# Mutating a minibinder against a bacterial ferredoxin domain protein

The target was a bacterial (2Fe-2S) ferredoxin domain-containing protein.

Target sequence: MAFTGTECTHHIFLCVNERGCECSQAGAAEESWQFLKKRIVELGLAEKVNRSKTVCLRICANGPIAVVYPEGVWYHSCTPEVLESILQQHILRGTPVAKYNLLTNDLGTGAASRSSSPTLTVVPGHLANDS

Starting binder sequence: SHEFNVEFDPDITRRDIHRSMRFHILIHRRIREKLPNADATVTMRLRREGDLYIIRITVKRGNEVRVYELAVLPDDQ

Folding the sequences together gives this model.
């Protein structure tokens, strides 16, 4: 079955300030979201990069938070400037932006690493049904 | 060998299905690339909770099971 997304190479989830997330000022995450949507189109990436908003439940110190799949790279401080770096360096050139890497949870290897503990979670990559 | 399963709760729309399949294909491709000789089962289950669209991915490899959930807001254009 052919889907329109068969050329998709990456998916970016951006955590927006909803449901009590205080990781960024109100409006800052929405500004980053609007930038991300527009910039993906401007760079000709609409068929290769998909994006979605996610909720964040009070775990986003140093927000806005973004996660890029398939590598499972979590980024902090995702202002429009940082998102531009992610698009240019990680997406277009294949090199994650280490300066803003919060943690990596690559589903293909099953390995997880943290650069330092963010507070809680909520859309944790590997804890949802672990007892 | 790899097994690819997608499950939808009744309230999931056709648009939700199409969007999620792109993501699931991406994850499945990554697992095949990184673990070509492993037996792995990847199941993605989609459900709604109110206005949230929940993606639950289960990756089983031998005796190891990892479960991930993402709570996604409706896509705005």
């Amino acid at each position: 079955m052919a889907f329109t997304g068969t050329e998709c190479t990456h998916h970016i989830f951006l955590c927006v300030n909803e449901r009590g997330c205080e990781c960024s000022q109100a409006g800052a995450a929405e500004e980053s979201w609007q930038f991300l949507k527009k910039r993906i189109v401007e760079l000709g990436l609409a068929e290769k990069v998909n994006r979605s908003k996610t909720v964040c439940l009070r775990i986003c110190a140093n927000g806005p938070i973004a996660v890029v799949y398939p590598e499972g790279v979590w980024y902090h401080s995702c202002t429009p400037e940082v998102l531009e770096s992610i698009l240019q360096q990680h997406i277009l050139r294949g090199t994650p932006v280490a300066k803003y890497n919060l943690l990596t949870n690559d589903l293909g290897t099953g390995a997880a690493s943290r650069s330092s503990s963010p507070t809680l979670t909520v859309v944790p990559g590997h804890l949802a049904n672990d007892s | 060998s790899h097994e690819f399963n997608v499950e939808f709760d009744p309230d999931i729309t056709r648009r939700d299905i199409h969007r999620s399949m792109r993501f699931h294909i991406l994850i499945h491709r990554r697992i095949r690339e990184k673990l070509p000789n492993a037996d792995a089962t990847v199941t993605m289950r989609l459900r709604r909770e109110g206005d949230l669209y929940i993606i639950r991915i289960t990756v089983k490899r031998g005796n190891e099971v990892r479960v991930y959930e993402l709570a996604v807001l409706p896509d705005d254009q």

All structures and binding outcomes here were computed, and none was measured.

Step 1. The starting design, the first reference, received R61N in strand 3, V67I in strand 4 and Q77R at the C-terminus. R61 had grazed target T109 and G110, Q77 had grazed target K37 and R51, and V67 had no persistent partner. The set was predicted to be neutral and was dropped. I67 brushed target L120 and R77 made backbone hydrogen bonds to target K37 and R51. Losses may have offset these gains, including the salt bridge from binder D51 to target R19.

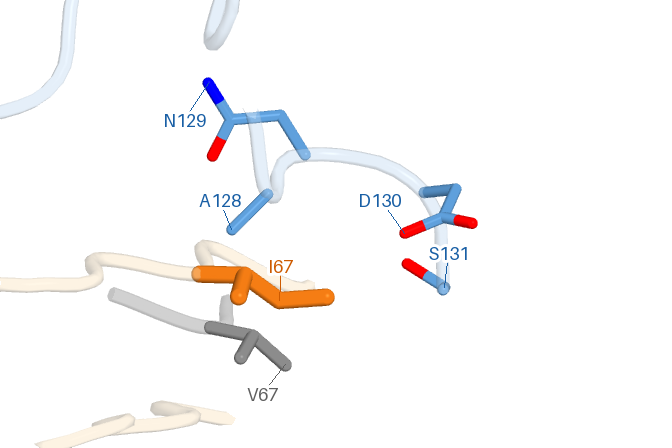
V67I, with the old side chain gray, the new one orange and target residues A128 to S131 blue. Throughout, dashed lines are the polar contacts of just the one model drawn; the text follows the consensus of the predictions, so the two can differ.

Step 2. Y68F removed the hydroxyl from a strand 4 tyrosine that lay against target L107. Predicted binding was stronger, and this became the reference. F68 kept that contact and added target Y69 and W74, while binder L70 reached target T54. A wholly nonpolar ring probably suited this hydrophobic patch, since burying an unpaired hydroxyl is costly.

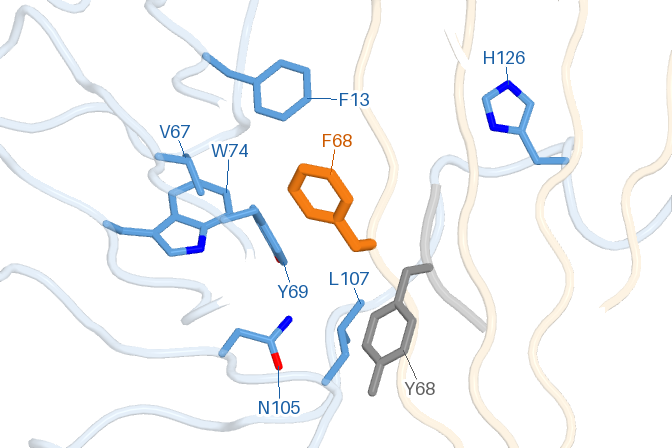
Y68F among target residues including F13, Y69, W74 and L107.

Step 3. R45K exchanged one positive side chain for another in strand 2, where the arginine had no lasting target contact. The score was essentially unchanged, and the reference stood. The lysine also stayed free, although binder R19 gained a hydrogen bond to the backbone of target R51.

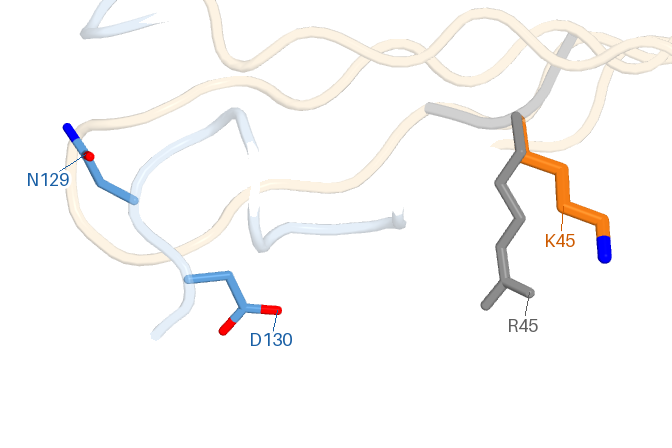
R45K with target N129 and D130.

Step 4. Q77E put an acid on the terminal residue, which had lightly touched target K37. It was predicted to be neutral and was not kept. E77 only skimmed target M1, K37 and R51, perhaps because a chain end is too mobile to hold a salt bridge.

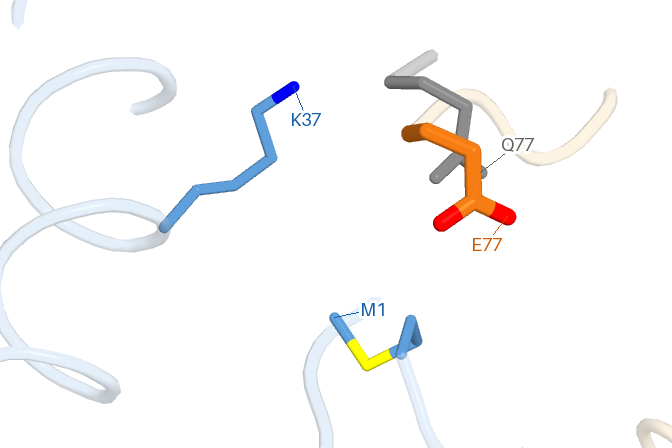
Q77E with target M1 and K37.

Step 5. H2N near the N-terminus and I54V in strand 3 accompanied F68L. Only F68 had been engaged, against target Y69, W74 and L107. The variant was expected to be a much stronger binder and became the reference. L68 retained just target Y69, and binder R66 now rested on target L107, giving up a hydrogen bond to target N105. Leucine may have fitted more easily than a rigid ring, but the contacts do not explain so large a gain, and no single mutation can be credited.

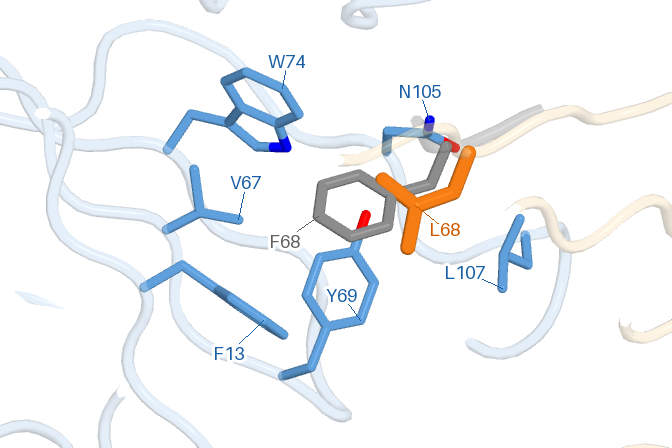
F68L among target residues including F13, Y69, W74 and L107.

Step 6. D76T removed a charge in the binder's tail that had paired with target K37. Predicted binding was about the same, so the reference stayed. T76 found no steady partner and the binder docked differently, which left the value of the salt bridge unclear.

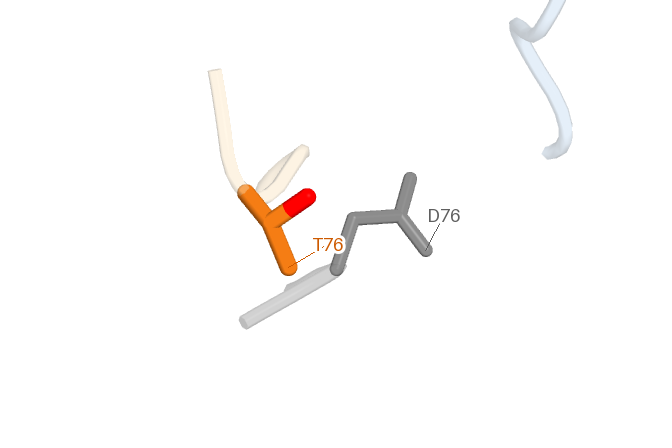
D76T, with the old binder overlaid on the new pose and no target residue near enough to draw.

Step 7. The loop mutations L35A and N63D came with V67M in strand 4. L35 had leaned on target T109, V67 had made a backbone hydrogen bond to target N105, and N63 had been free. The combination was predicted to be deleterious and was discarded. A35 and D63 held nothing, and M67 lay against target T121. The two lost interactions may have outweighed new packing by helix 1 against target P70, T109 and G110.

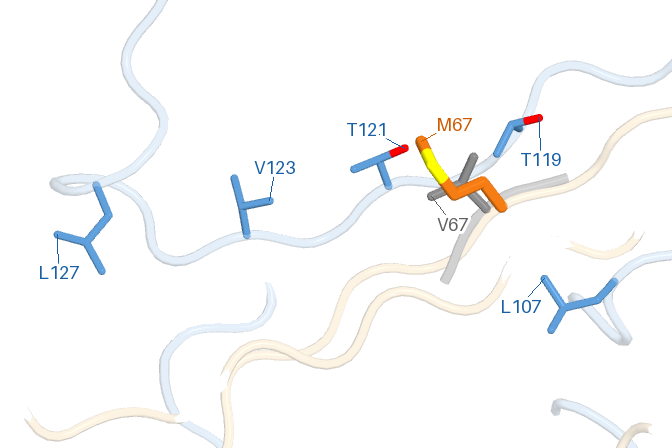
V67M with target residues including L107, T121 and V123.

Step 8. R30G removed a helix 1 side chain that had lain across target P70, E71 and T109 and hydrogen-bonded to the last. It was predicted to destabilize the complex and was rejected. G30 kept none of these contacts, and glycine probably also loosened the helix.

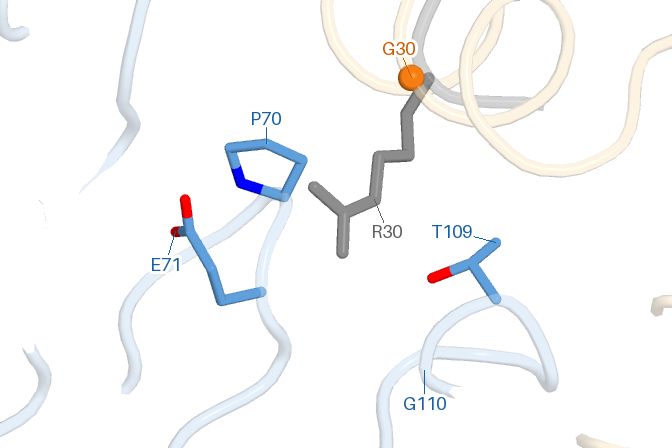
R30G with target P70, E71, T109 and G110.

Step 9. E69Q neutralized a strand 4 residue in marginal contact with target P124. The variant was level with the reference by the score and was set aside. The binder took a different pose, with Q69 grazing target H126 and A128. Neither side chain was firmly engaged.

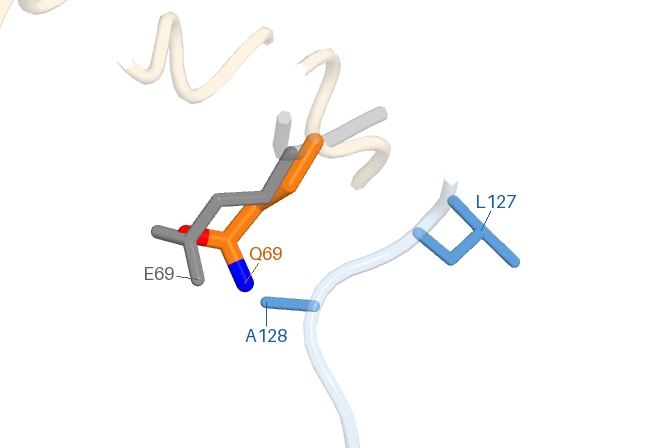
E69Q near target L127 and A128, with the old binder superimposed on the new pose.

Step 10. E69Q returned alongside I27M in helix 1 and I57T in strand 3. I27 had nestled against target Y69 and L107, and I57 had just reached the latter. The set was predicted to be neutral and was not retained. The binder sat differently, with none of the new residues in steady contact, so this said little about methionine in the original site.

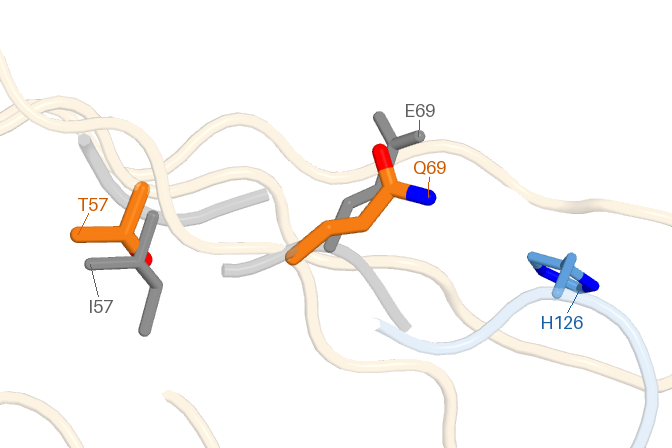
E69Q and I57T with target H126, the old binder overlaid on the new pose.

Step 11. N63L, at a noncontacting loop position, joined L68V and L73Y. L68 had touched target Y69, while L73, just beyond strand 4, had contacted target E18, K53 and V55 and paired its backbone with that of K53. Predicted binding hardly changed, and the reference remained. In a different pose, V68 met target L127, Y73 brushed target T119 and L63 stayed free. The similar score thus described another interface.

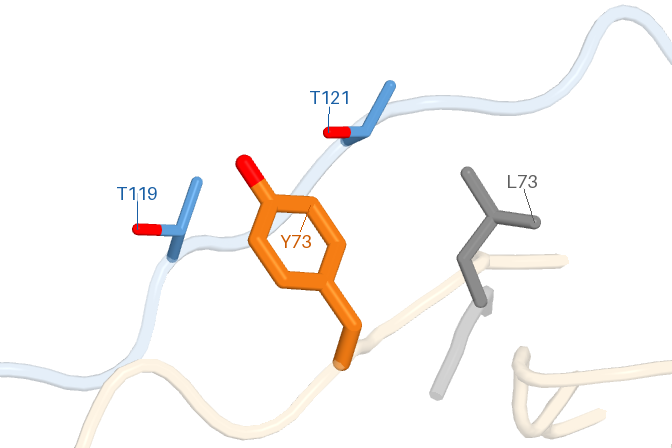
L73Y near target T119 and T121, with the old binder superimposed on the new pose.

Step 12. L26A in helix 1 was combined with R56F and E64W in strands 3 and 4. L26 had sat against target T9, H10, H11 and P70, whereas R56 and E64 had only skimmed target L127 and S116, respectively. The variant was far inferior by the score and was discarded. A26 scarcely reached target T9 and P70, F56 was free, W64 met target G108, and binder D76 lost its salt bridge to target K37. Lost leucine packing was a plausible cause, though it was not tested alone.

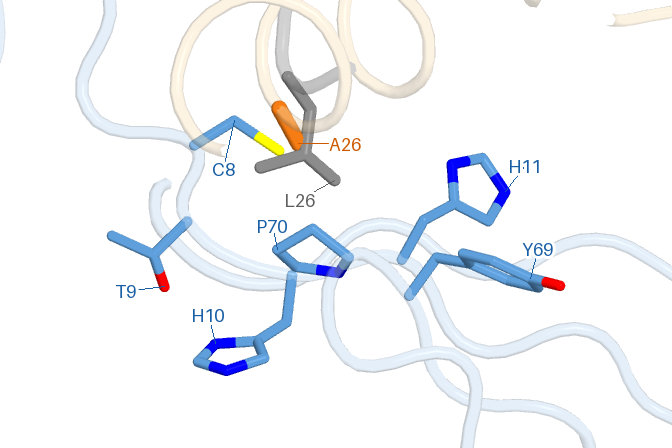
L26A with target C8 to H11, Y69 and P70.

Step 13. R61D, N63H and R66A altered the region around the turn between strands 3 and 4. R61 had grazed target G108, R66 had rested on target L107, and N63 had no partner. The set was predicted to be neutral and was dropped. None of the replacements held the target, and a different pose may have compensated.

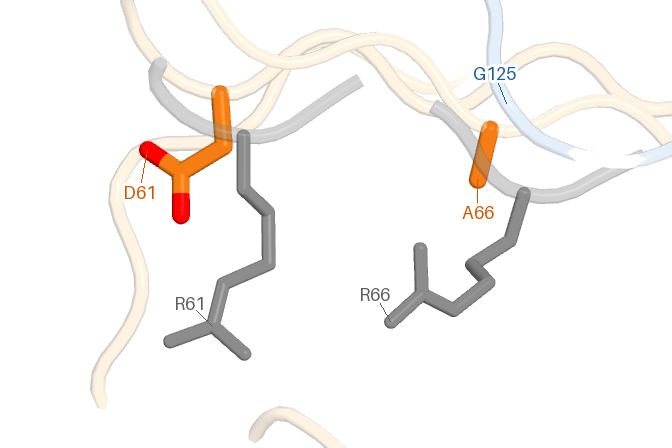
R66A and R61D with target G125, the old binder overlaid on the new pose.

Step 14. V59G deleted a strand 3 side chain that had pressed against target L107. Expected binding was about equal, and valine was retained. G59 made no lasting contact, and the binder again docked differently. The contacts do not explain why the loss was tolerated.

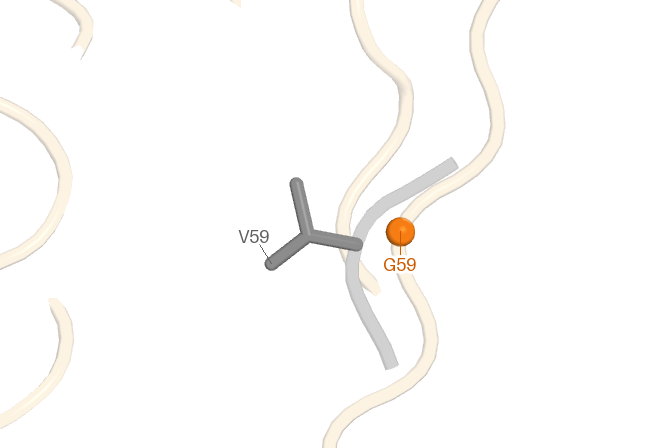
V59G, with the old binder superimposed on the new pose and no target residue within drawing range.

Step 15. V65M lengthened a strand 4 residue that had lightly touched target D130. The score barely moved, and the reference stood. M65 had no steady partner, and the pose changed for no reason evident from this peripheral contact.

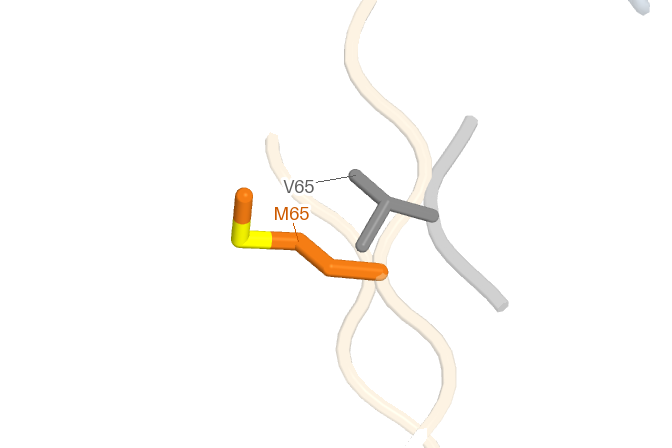
V65M, with the old binder overlaid on the new pose and no target residue close enough to show.

Step 16. A71S added a hydroxyl in strand 4, where the binder's backbone had hydrogen-bonded to that of target V55. It was predicted to be neutral and was not adopted. The pose shifted, S71 lost that bond, and binder D76 parted from target K37, with no obvious compensation.

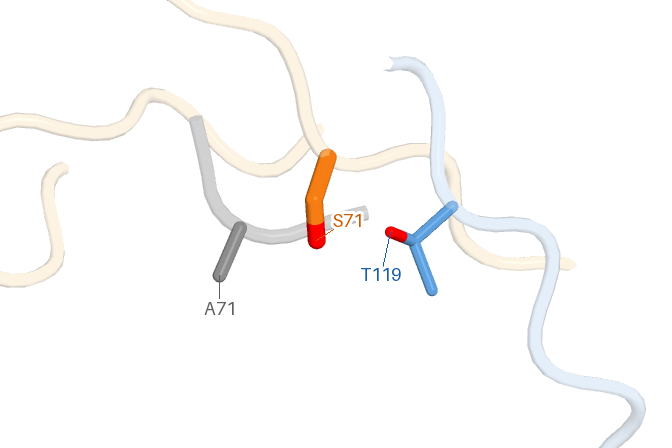
A71S near target T119, with the old binder superimposed on the new pose.

Step 17. F23S replaced a helix 1 ring that had been seated against target H11, F13 and Y69. Predicted binding was much weaker, and the mutation was rejected. In a shifted pose, S23 hydrogen-bonded to target S52, binder I27 moved onto target F13, and binder L26 lost target T9 and H10. A small polar group apparently could not replace the ring's buried surface or hold the helix in place.

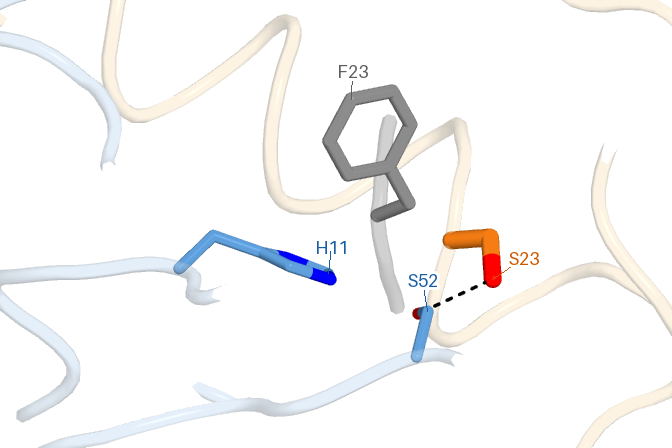
F23S with target H11 and S52.

The best design came from step 5. It carried H2N, I54V and Y68L relative to the start, was expected to be a far stronger binder, and had a confidently predicted interface.

Final binder sequence: SNEFNVEFDPDITRRDIHRSMRFHILIHRRIREKLPNADATVTMRLRREGDLYVIRITVKRGNEVRVLELAVLPDDQ

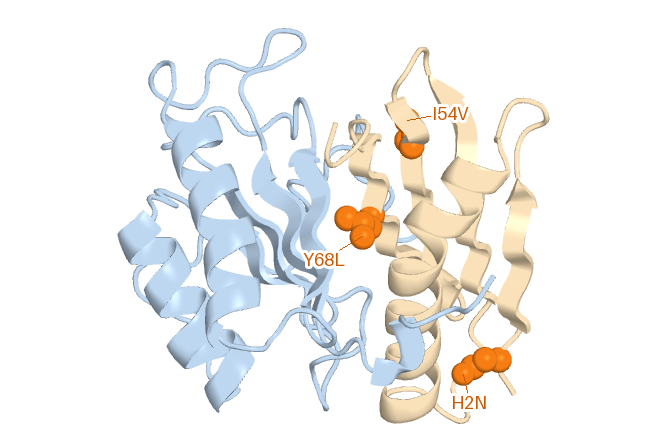
The final complex, with the target pale blue, the binder pale orange and the side chains that differ from the start as orange spheres.

The predictions favored a binder anchored by helix 1. That meant a large hydrophobic side chain such as phenylalanine at binder position 23, against target H11, F13 and Y69, and probably leucine-sized bulk at 26, against target T9 to H11 and P70. Binder position 30 did better with a long, hydrogen-bonding arginine reaching target P70, E71 and T109 than with glycine.

On strand 4, the predictions favored a nonpolar residue at binder position 68 beside target Y69: phenylalanine improved on tyrosine, and leucine was part of the best combination. In that model, binder L70 covered target F13 and W74, binder I27 met target Y69 and L107, and the backbones of binder A71 and L73 paired with target V55 and K53, though the need for these contacts was not established.

The clearest thing to avoid was shrinking the helix anchors. Charge changes at the edges brought no predicted gain, and neutral steps that changed the pose were weak evidence that a contact could be spared.